# Fitting an antibody to the helices of Cas2

The surface covered by this antibody Fv lay mostly on two helices of the CRISPR-associated endoribonuclease Cas2 from a Planctomycetaceae bacterium. One displayed arginines, the other acidic side chains, and both had nonpolar residues in between.

Target: MSVWIAAYDIADDKRRSRVASVLLRLGQRIQDSVFVLHLEPEDLPALRLELGAELARDDLFDLYPVDQRGHRSQWRWQRPIDEYNPVIDLD

Starting Fv: VH: EVQLQQSGAELVKPGASVKLSCTASGFTSTEYFLHWVKQRPEQGLEWIGRIIFGYGITKYDPKFQGKATITADTSSNAAYLQLSSLTSEDTAVYFCARLEPKLNYWGQGTLVTVSS VL: DIVLTQSPASLAVSLGQRATISCRASESYDDSNAEFMHWYQQKPGQPPKLLIYRADTLASGIPTRFSGSGSRTDFTLTINPVEADDVATYYCQQNDILSSAFGGGTKLEIK

Predicted complex (target, then binder):
Amino acid sequence: MSVWIAAYDIADDKRRSRVASVLLRLGQRIQDSVFVLHLEPEDLPALRLELGAELARDDLFDLYPVDQRGHRSQWRWQRPIDEYNPVIDLD
Amino acid sequence: EVQLQQSGAELVKPGASVKLSCTASGFTSTEYFLHWVKQRPEQGLEWIGRIIFGYGITKYDPKFQGKATITADTSSNAAYLQLSSLTSEDTAVYFCARLEPKLNYWGQGTLVTVSS
Amino acid sequence: DIVLTQSPASLAVSLGQRATISCRASESYDDSNAEFMHWYQQKPGQPPKLLIYRADTLASGIPTRFSGSGSRTDFTLTINPVEADDVATYYCQQNDILSSAFGGGTKLEIK
Repeated sequence: MSVWIAAYDIADDKRRSRVASVLLRLGQRIQDSVFVLHLEPEDLPALRLELGAELARDDLFDLYPVDQRGHRSQWRWQRPIDEYNPVIDLD
Repeated sequence: EVQLQQSGAELVKPGASVKLSCTASGFTSTEYFLHWVKQRPEQGLEWIGRIIFGYGITKYDPKFQGKATITADTSSNAAYLQLSSLTSEDTAVYFCARLEPKLNYWGQGTLVTVSS
Repeated sequence: DIVLTQSPASLAVSLGQRATISCRASESYDDSNAEFMHWYQQKPGQPPKLLIYRADTLASGIPTRFSGSGSRTDFTLTINPVEADDVATYYCQQNDILSSAFGGGTKLEIK
């Protein structure tokens, strides 16, 4: 199982929601349009095919592998206040 | 014009193997998911597995691990389902299919009859 | 692996009435599960035909008397009004890049 960061910029609401749904099967949302994915190597071609059926020519989608050292070195800032809680957004 | 054409009916003996074919025509894409589905007489649909045509990468339902082998040949636009160690439980119609919502196409099915 | 349980196994409905078929998934990932749930109709001697995809969207050429709904683990196919041409077996399917599964089927008859 390898770790990937997916990031996208998709203007159309329906396409954006569909892409998010596909990514939720494979990992977790960490920003509005950024996901951490857990993939077997053979799942990457399958993911690209599924996404290719959804993405339009003006959409942006990036996948970056994170090796084990990179993953252990991650740094995260969480919003640490009671008046704002992250909501799981299914777009 | 778009179709999945499957090979003809098979009558085989227990313990033998059989290899079914599914040939695609009219598709513009060279990379896609191709699925195999089993249906025993008067029974429901069972997903066997799929191959990513172009890559050769497979996934199977655990029930068919060791029973089914899915392969493809890009030069002939064909996918294959091999069934091994046949028993009467393998008597069924076998479908190949694309299962994408806008590209949902099924082959006509191939009847395999396992008879002693 | 996801197991899909359909109910009822068979259903007899008068012409012009409503038929309702249920599909329950053994697992839910969240509301996105609907994006991977589909419905098929199969008549004897024919391959299955796609009716509804992504839980609630009609496939091309399918009459509006078919409709789908549901989220998470519970999904429903509704036929209203039922016509004679609807005598068939209906299957739900979960299908994503990792795996696929079909429900056990629901046989619809006219009473």

All structures were computer models, and the effects on binding are estimates that no experiment has tested. Numbering runs sequentially along each chain; antibody residues are marked VH or VL. A script chose the replacements, which were carried forward only if the design beat the current lead.

## Arg25 and the Glu42–Leu49 stretch

The first design combined VH I57V with VL N33Y+D96E. VH Ile57 had rested against target Glu42 and Pro45, while VL Asn33 hydrogen-bonded to target Arg25 and VL Asp96 formed a salt bridge with it. Predicted affinity rose, and this became the current lead. VL Tyr33 and Glu96 now lay against Arg25, with the salt bridge intact, while VH Val57 drew back. Better enclosure of the arginine may have helped, though no replacement was tested alone.

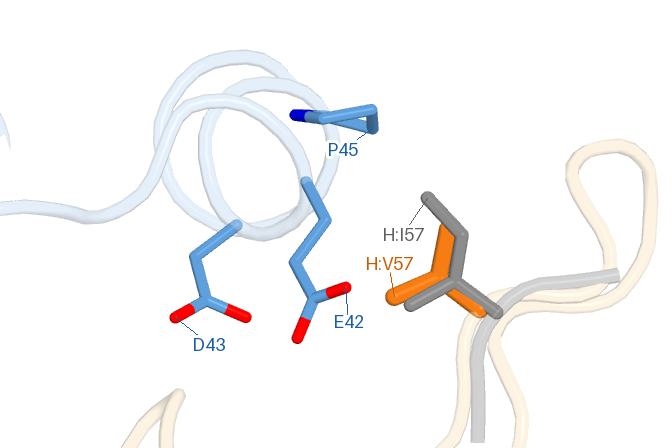
VH I57V near target Glu42, Asp43 and Pro45, with the old side chain gray, the new one orange and target residues blue. Each close-up shows one of several predicted models, with close polar atoms joined by dashes; the text goes by what most predictions agree on, which may be fewer bonds.

Next came VH Y32L+F33L. VH Tyr32 only grazed target Leu49, but VH Phe33 sat on Ala46 and Leu49. The design underperformed badly in silico. VH Leu33 scarcely reached that patch, suggesting that it covered the nonpolar surface less well than the ring.

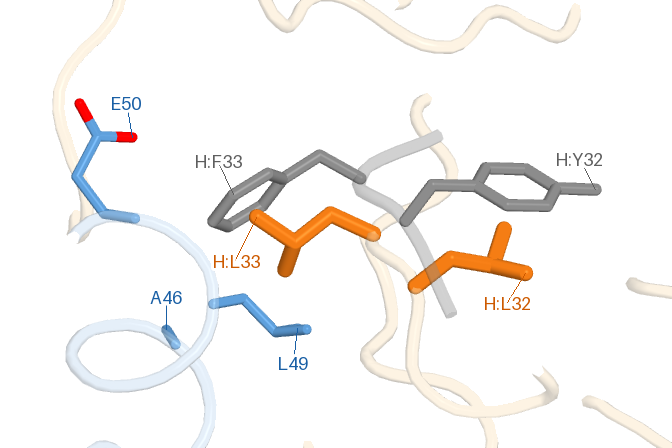
VH Y32L+F33L beside target Ala46, Leu49 and Glu50.

VH K102E was paired with VL E96D. VH Lys102 had no persistent target contact; VL Glu96 lay against target Arg25 and paired with its charge. The combination was predicted to diminish binding. VL Asp96 preserved those interactions and VH Glu102 stayed clear of the target, so local contacts offered little explanation. Elsewhere, VL Glu35 lost a backbone hydrogen bond with target Arg18.

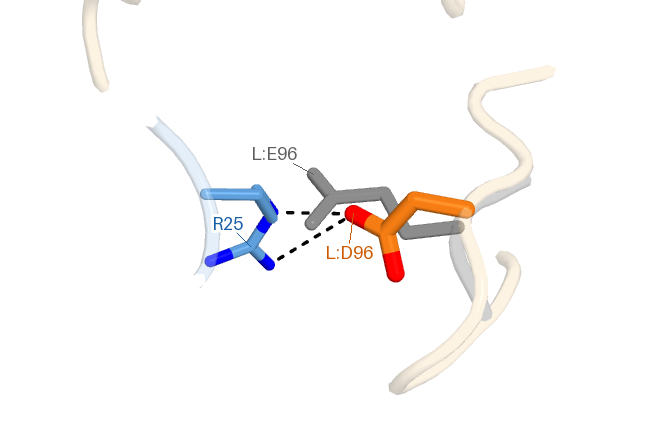
VL E96D next to target Arg25.

## Along the Arg18–Arg25 helix

VL Y33K+F36M+R54K changed a row of residues facing the basic helix. VL Tyr33 leaned on target Arg25, VL Phe36 spanned Ser21, Val22 and Arg25, and VL Arg54 lay against Arg18 while salt-bridging Glu54. Predicted affinity fell sharply. VL Lys33 found no stable partner, Met36 held only Arg25, and Lys54 lost the bridge while remaining near the positive Arg18. Lost packing and uncompensated repulsion probably both contributed.

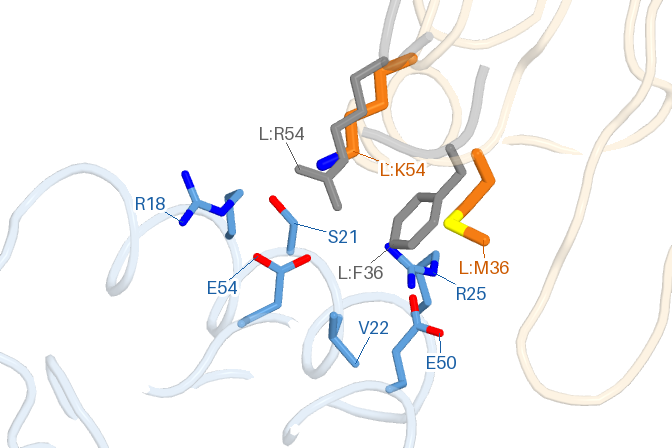
VL F36M+R54K with target Arg18, Ser21, Val22, Arg25, Glu50 and Glu54.

Another design joined VH E31D to VL D31S+F36Y. VH Glu31 brushed target Leu49, VL Asp31 had no lasting contact, and VL Phe36 covered Ser21, Val22 and Arg25. It fell far behind the current lead in silico. VL Tyr36 hydrogen-bonded to the Ser21 backbone but left Val22, and VL Glu35 lost its salt bridge to Arg18. Accommodating the hydroxyl may have displaced the loop.

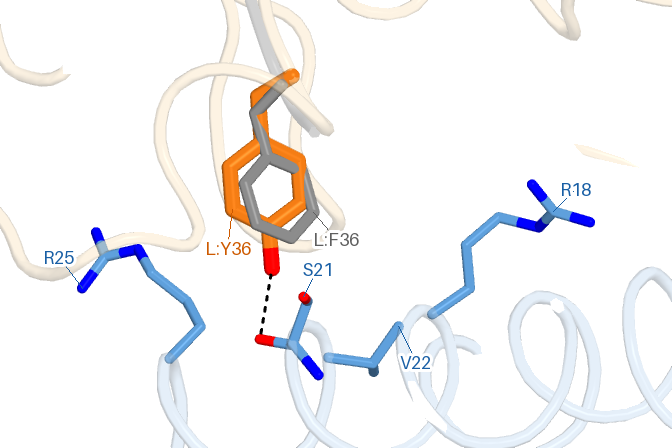
VL F36Y with target Arg18, Ser21, Val22 and Arg25.

VH F33W with VL Y33Q+F36N replaced the ring on target Ala46 and Leu49, the ring on Arg25, and the ring spanning Ser21 to Arg25, respectively. Predicted affinity declined. VH Trp33 still covered its patch, but VL Gln33 disengaged and Asn36 merely skimmed Ser21. Like methionine and tyrosine at VL 36, asparagine missed Val22, hinting that this hydrophobic contact mattered.

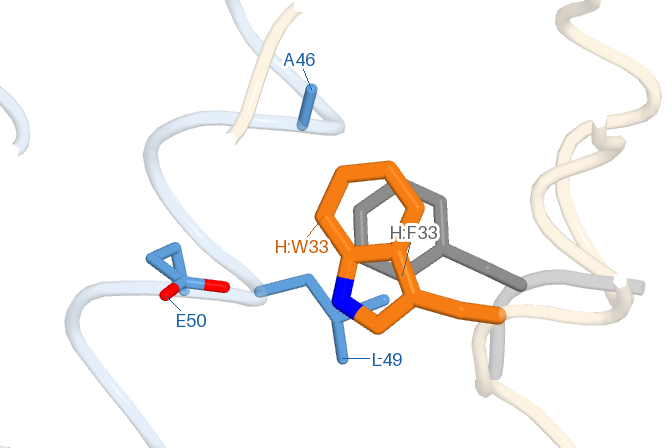
VH F33W over target Ala46, Leu49 and Glu50.

## Around Ala46 and the rim

VH R50V and VL D30E altered peripheral residues: VH Arg50 lightly touched target Ala46, and VL Asp30 did the same at Leu24. The pair underperformed in silico. Neither new side chain kept a steady contact, and VH Lys59 switched its salt bridge from target Asp43 to Glu42. The effect may have been an indirect shift in how the Fv sat.

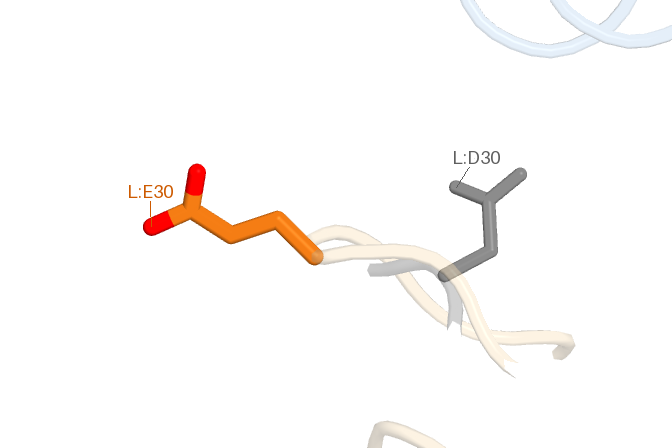
VL D30E, with the earlier binder laid onto the new pose and no target residue close enough to draw.

The following design carried VH Y32K+F33Y and VL I97L. VH Tyr32 bordered target Leu49, VH Phe33 covered Ala46 and Leu49, and VL Ile97 nestled among Leu26, Ala46, Leu47 and Glu50. Modeled affinity dropped steeply. Yet VL Leu97 kept the same neighbors, and VH Tyr33 added hydrogen bonds to Glu50 and the Ala46 backbone. The contacts did not explain the loss.

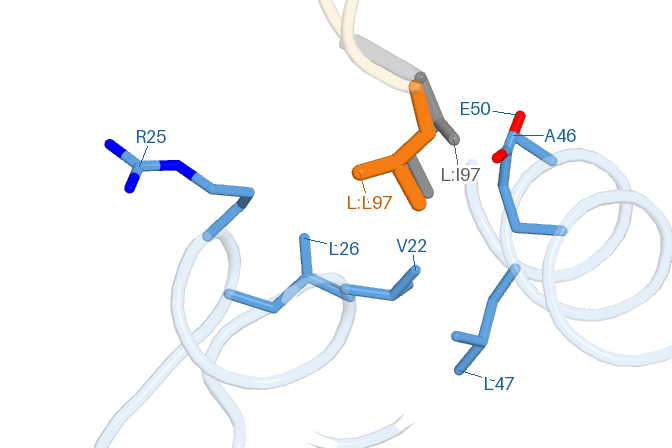
VL I97L among target Val22, Arg25, Leu26, Ala46, Leu47 and Glu50.

VH Y32L+I52F was tried with VL D30F. VH Ile52 fitted against target Pro45 and Ala46, whereas VH Tyr32 and VL Asp30 just reached Leu49 and Leu24. These replacements were predicted to diminish binding severely. No reliable bound arrangement emerged, so crowding by VH Phe52 was only one possible cause.

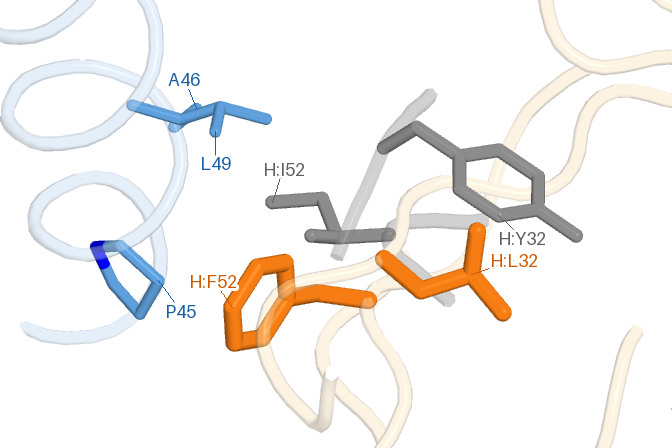
VH Y32L+I52F near target Pro45, Ala46 and Leu49.

VH F33E with VL I97L revisited the ring on target Ala46 and Leu49 and the isoleucine among Leu26, Ala46, Leu47 and Glu50. Predicted affinity went down. VL Leu97 again held its place, but VH Glu33 hardly met the target. A carboxylate was probably a poor match for this nonpolar patch, although the leucine could have contributed.

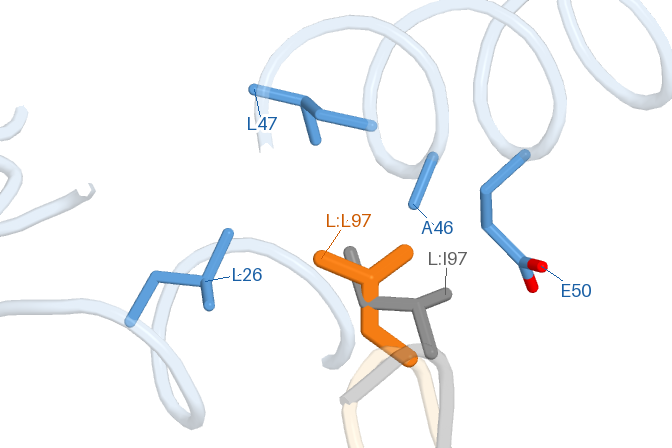
VL I97L with target Leu26, Ala46, Leu47 and Glu50.

VH R50K+V57L and VL L98I were all conservative. VH Arg50 skimmed target Ala46, VH Val57 skimmed Glu42 and Asp43, and VL Leu98 contacted Leu26, Leu39 and Asp43. The current lead outperformed this design in silico. VH Lys50 lost touch, VH Leu57 remained marginal, and VL Ile98 retained only Asp43, while VL Glu35 let go of Arg18. Branching nearer the backbone may have kept Ile98 from the target's leucines.

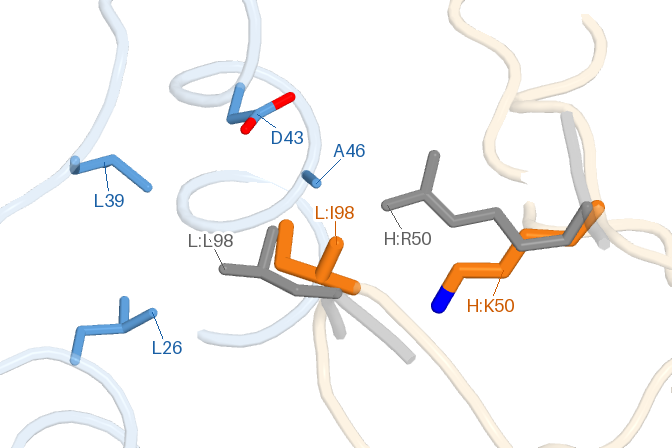
VL L98I and VH R50K with target Leu26, Leu39, Asp43 and Ala46.

## The charged edges and neighboring loops

VH Y32M+K59H came with VL R54D. VH Tyr32 sat at the fringe of target Leu49, while VH Lys59 and VL Arg54 formed salt bridges with Asp43 and Glu54; Arg54 also lay against Arg18. Predicted affinity plunged. The complex could not be modeled with confidence, but removing positive partners for the target's acids was a plausible cause.

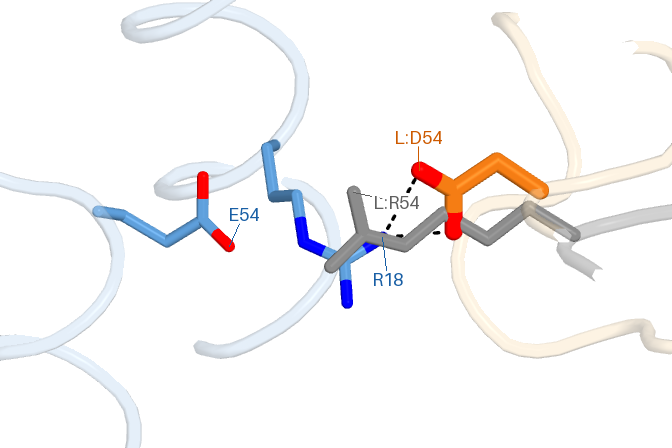
VL R54D near target Arg18 and Glu54.

VL S32D+E35D changed the loop along the basic helix. VL Ser32 touched target Ser21 and Leu24. VL Glu35 lay on Arg18 and Ser21, holding Arg18 through a salt bridge and a backbone hydrogen bond. The pair was predicted to boost binding and became the current lead. VL Asp32 had no steady contact, and Asp35 traded the bonds to Arg18 for a hydrogen bond to Ser21 while still lying against both residues. Meanwhile, VL Asp31 gained a salt bridge and VL Tyr33 a hydrogen bond to Arg25. The benefit likely came from a more acidic loop resettling around that arginine.

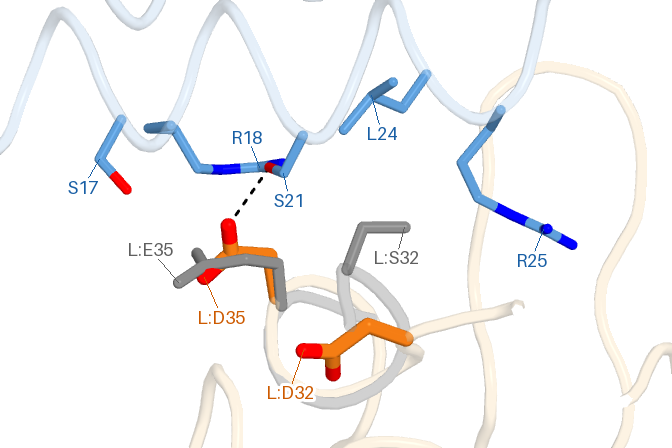
VL S32D+E35D with target Ser17, Arg18, Ser21, Leu24 and Arg25.

On that background came VH F33Y+R50F and VL D35L. VH Phe33 covered target Ala46 and Leu49, VH Arg50 grazed Ala46, and VL Asp35 rested on Arg18 and hydrogen-bonded to Ser21. The design underperformed by a wide margin in silico. VH Tyr33 stayed on its patch, but VH Phe50 and VL Leu35 made no stable contact, and VL Tyr33 lost its hydrogen bond to Arg25. Losing the polar anchor at VL 35 may have loosened the loop.

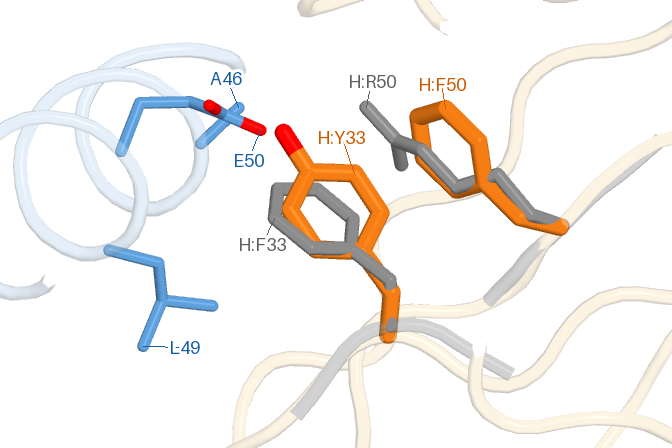
VH F33Y+R50F with target Ala46, Leu49 and Glu50.

VH I52W was combined with VL D31E+L98H. VH Ile52 sat on target Pro45 and Ala46, VL Asp31 paired with Arg25, and VL Leu98 leaned on Asp43. Computed affinity fell drastically, and no dependable complex formed. This echoed the design with phenylalanine at VH 52, suggesting limited room there, though other replacements accompanied each ring.

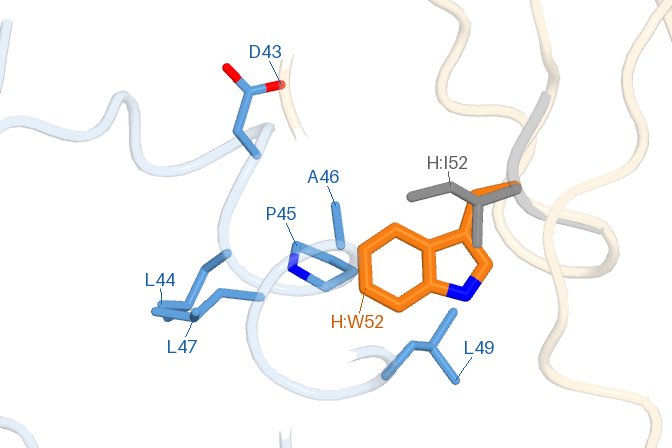
VH I52W laid onto the earlier design's pose, near target Asp43, Leu44, Pro45, Ala46, Leu47 and Leu49.

## What the Cas2 surface asked for

The best design carried VH I57V and VL S32D+N33Y+E35D+D96E. It outperformed the starting Fv in silico, with moderate confidence in its modeled interface.

Final Fv: VH: EVQLQQSGAELVKPGASVKLSCTASGFTSTEYFLHWVKQRPEQGLEWIGRIIFGYGVTKYDPKFQGKATITADTSSNAAYLQLSSLTSEDTAVYFCARLEPKLNYWGQGTLVTVSS VL: DIVLTQSPASLAVSLGQRATISCRASESYDDDYADFMHWYQQKPGQPPKLLIYRADTLASGIPTRFSGSGSRTDFTLTINPVEADDVATYYCQQNEILSSAFGGGTKLEIK

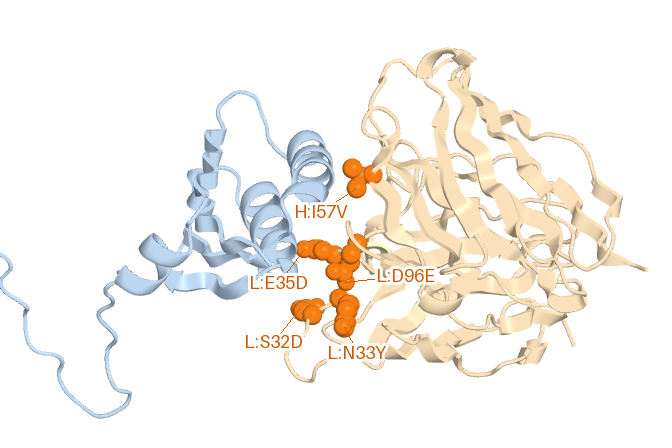
The final complex, with the target pale blue, the binder pale orange and side chains that differ from the start as orange spheres.

The predictions favored surrounding target Arg25 with acids and rings: aspartate at VL 31, glutamate at VL 96, tyrosine at VL 33 and phenylalanine at VL 36, which also reached Val22. Aspartate suited VL 35, beside Arg18 and Ser21. The target's Asp43 and Glu54 were best met by VH Lys59 and VL Arg54.

On the nonpolar surface, the models preferred VH Phe33 over Ala46 and Leu49, a compact VH Ile52 beside Tyr55 at Pro45, and VL Ile97 between the helices, next to Leu98. They argued against large rings at VH 52, giving up the VL aromatics, stripping positive charge opposite the acids, and adding a hydroxyl to either phenylalanine, even when it made a hydrogen bond. Designs that altered the peripheral VH Tyr32 or Arg50 also consistently lost ground. Because every replacement came with others, these preferences are firmer for the combinations than for any single position.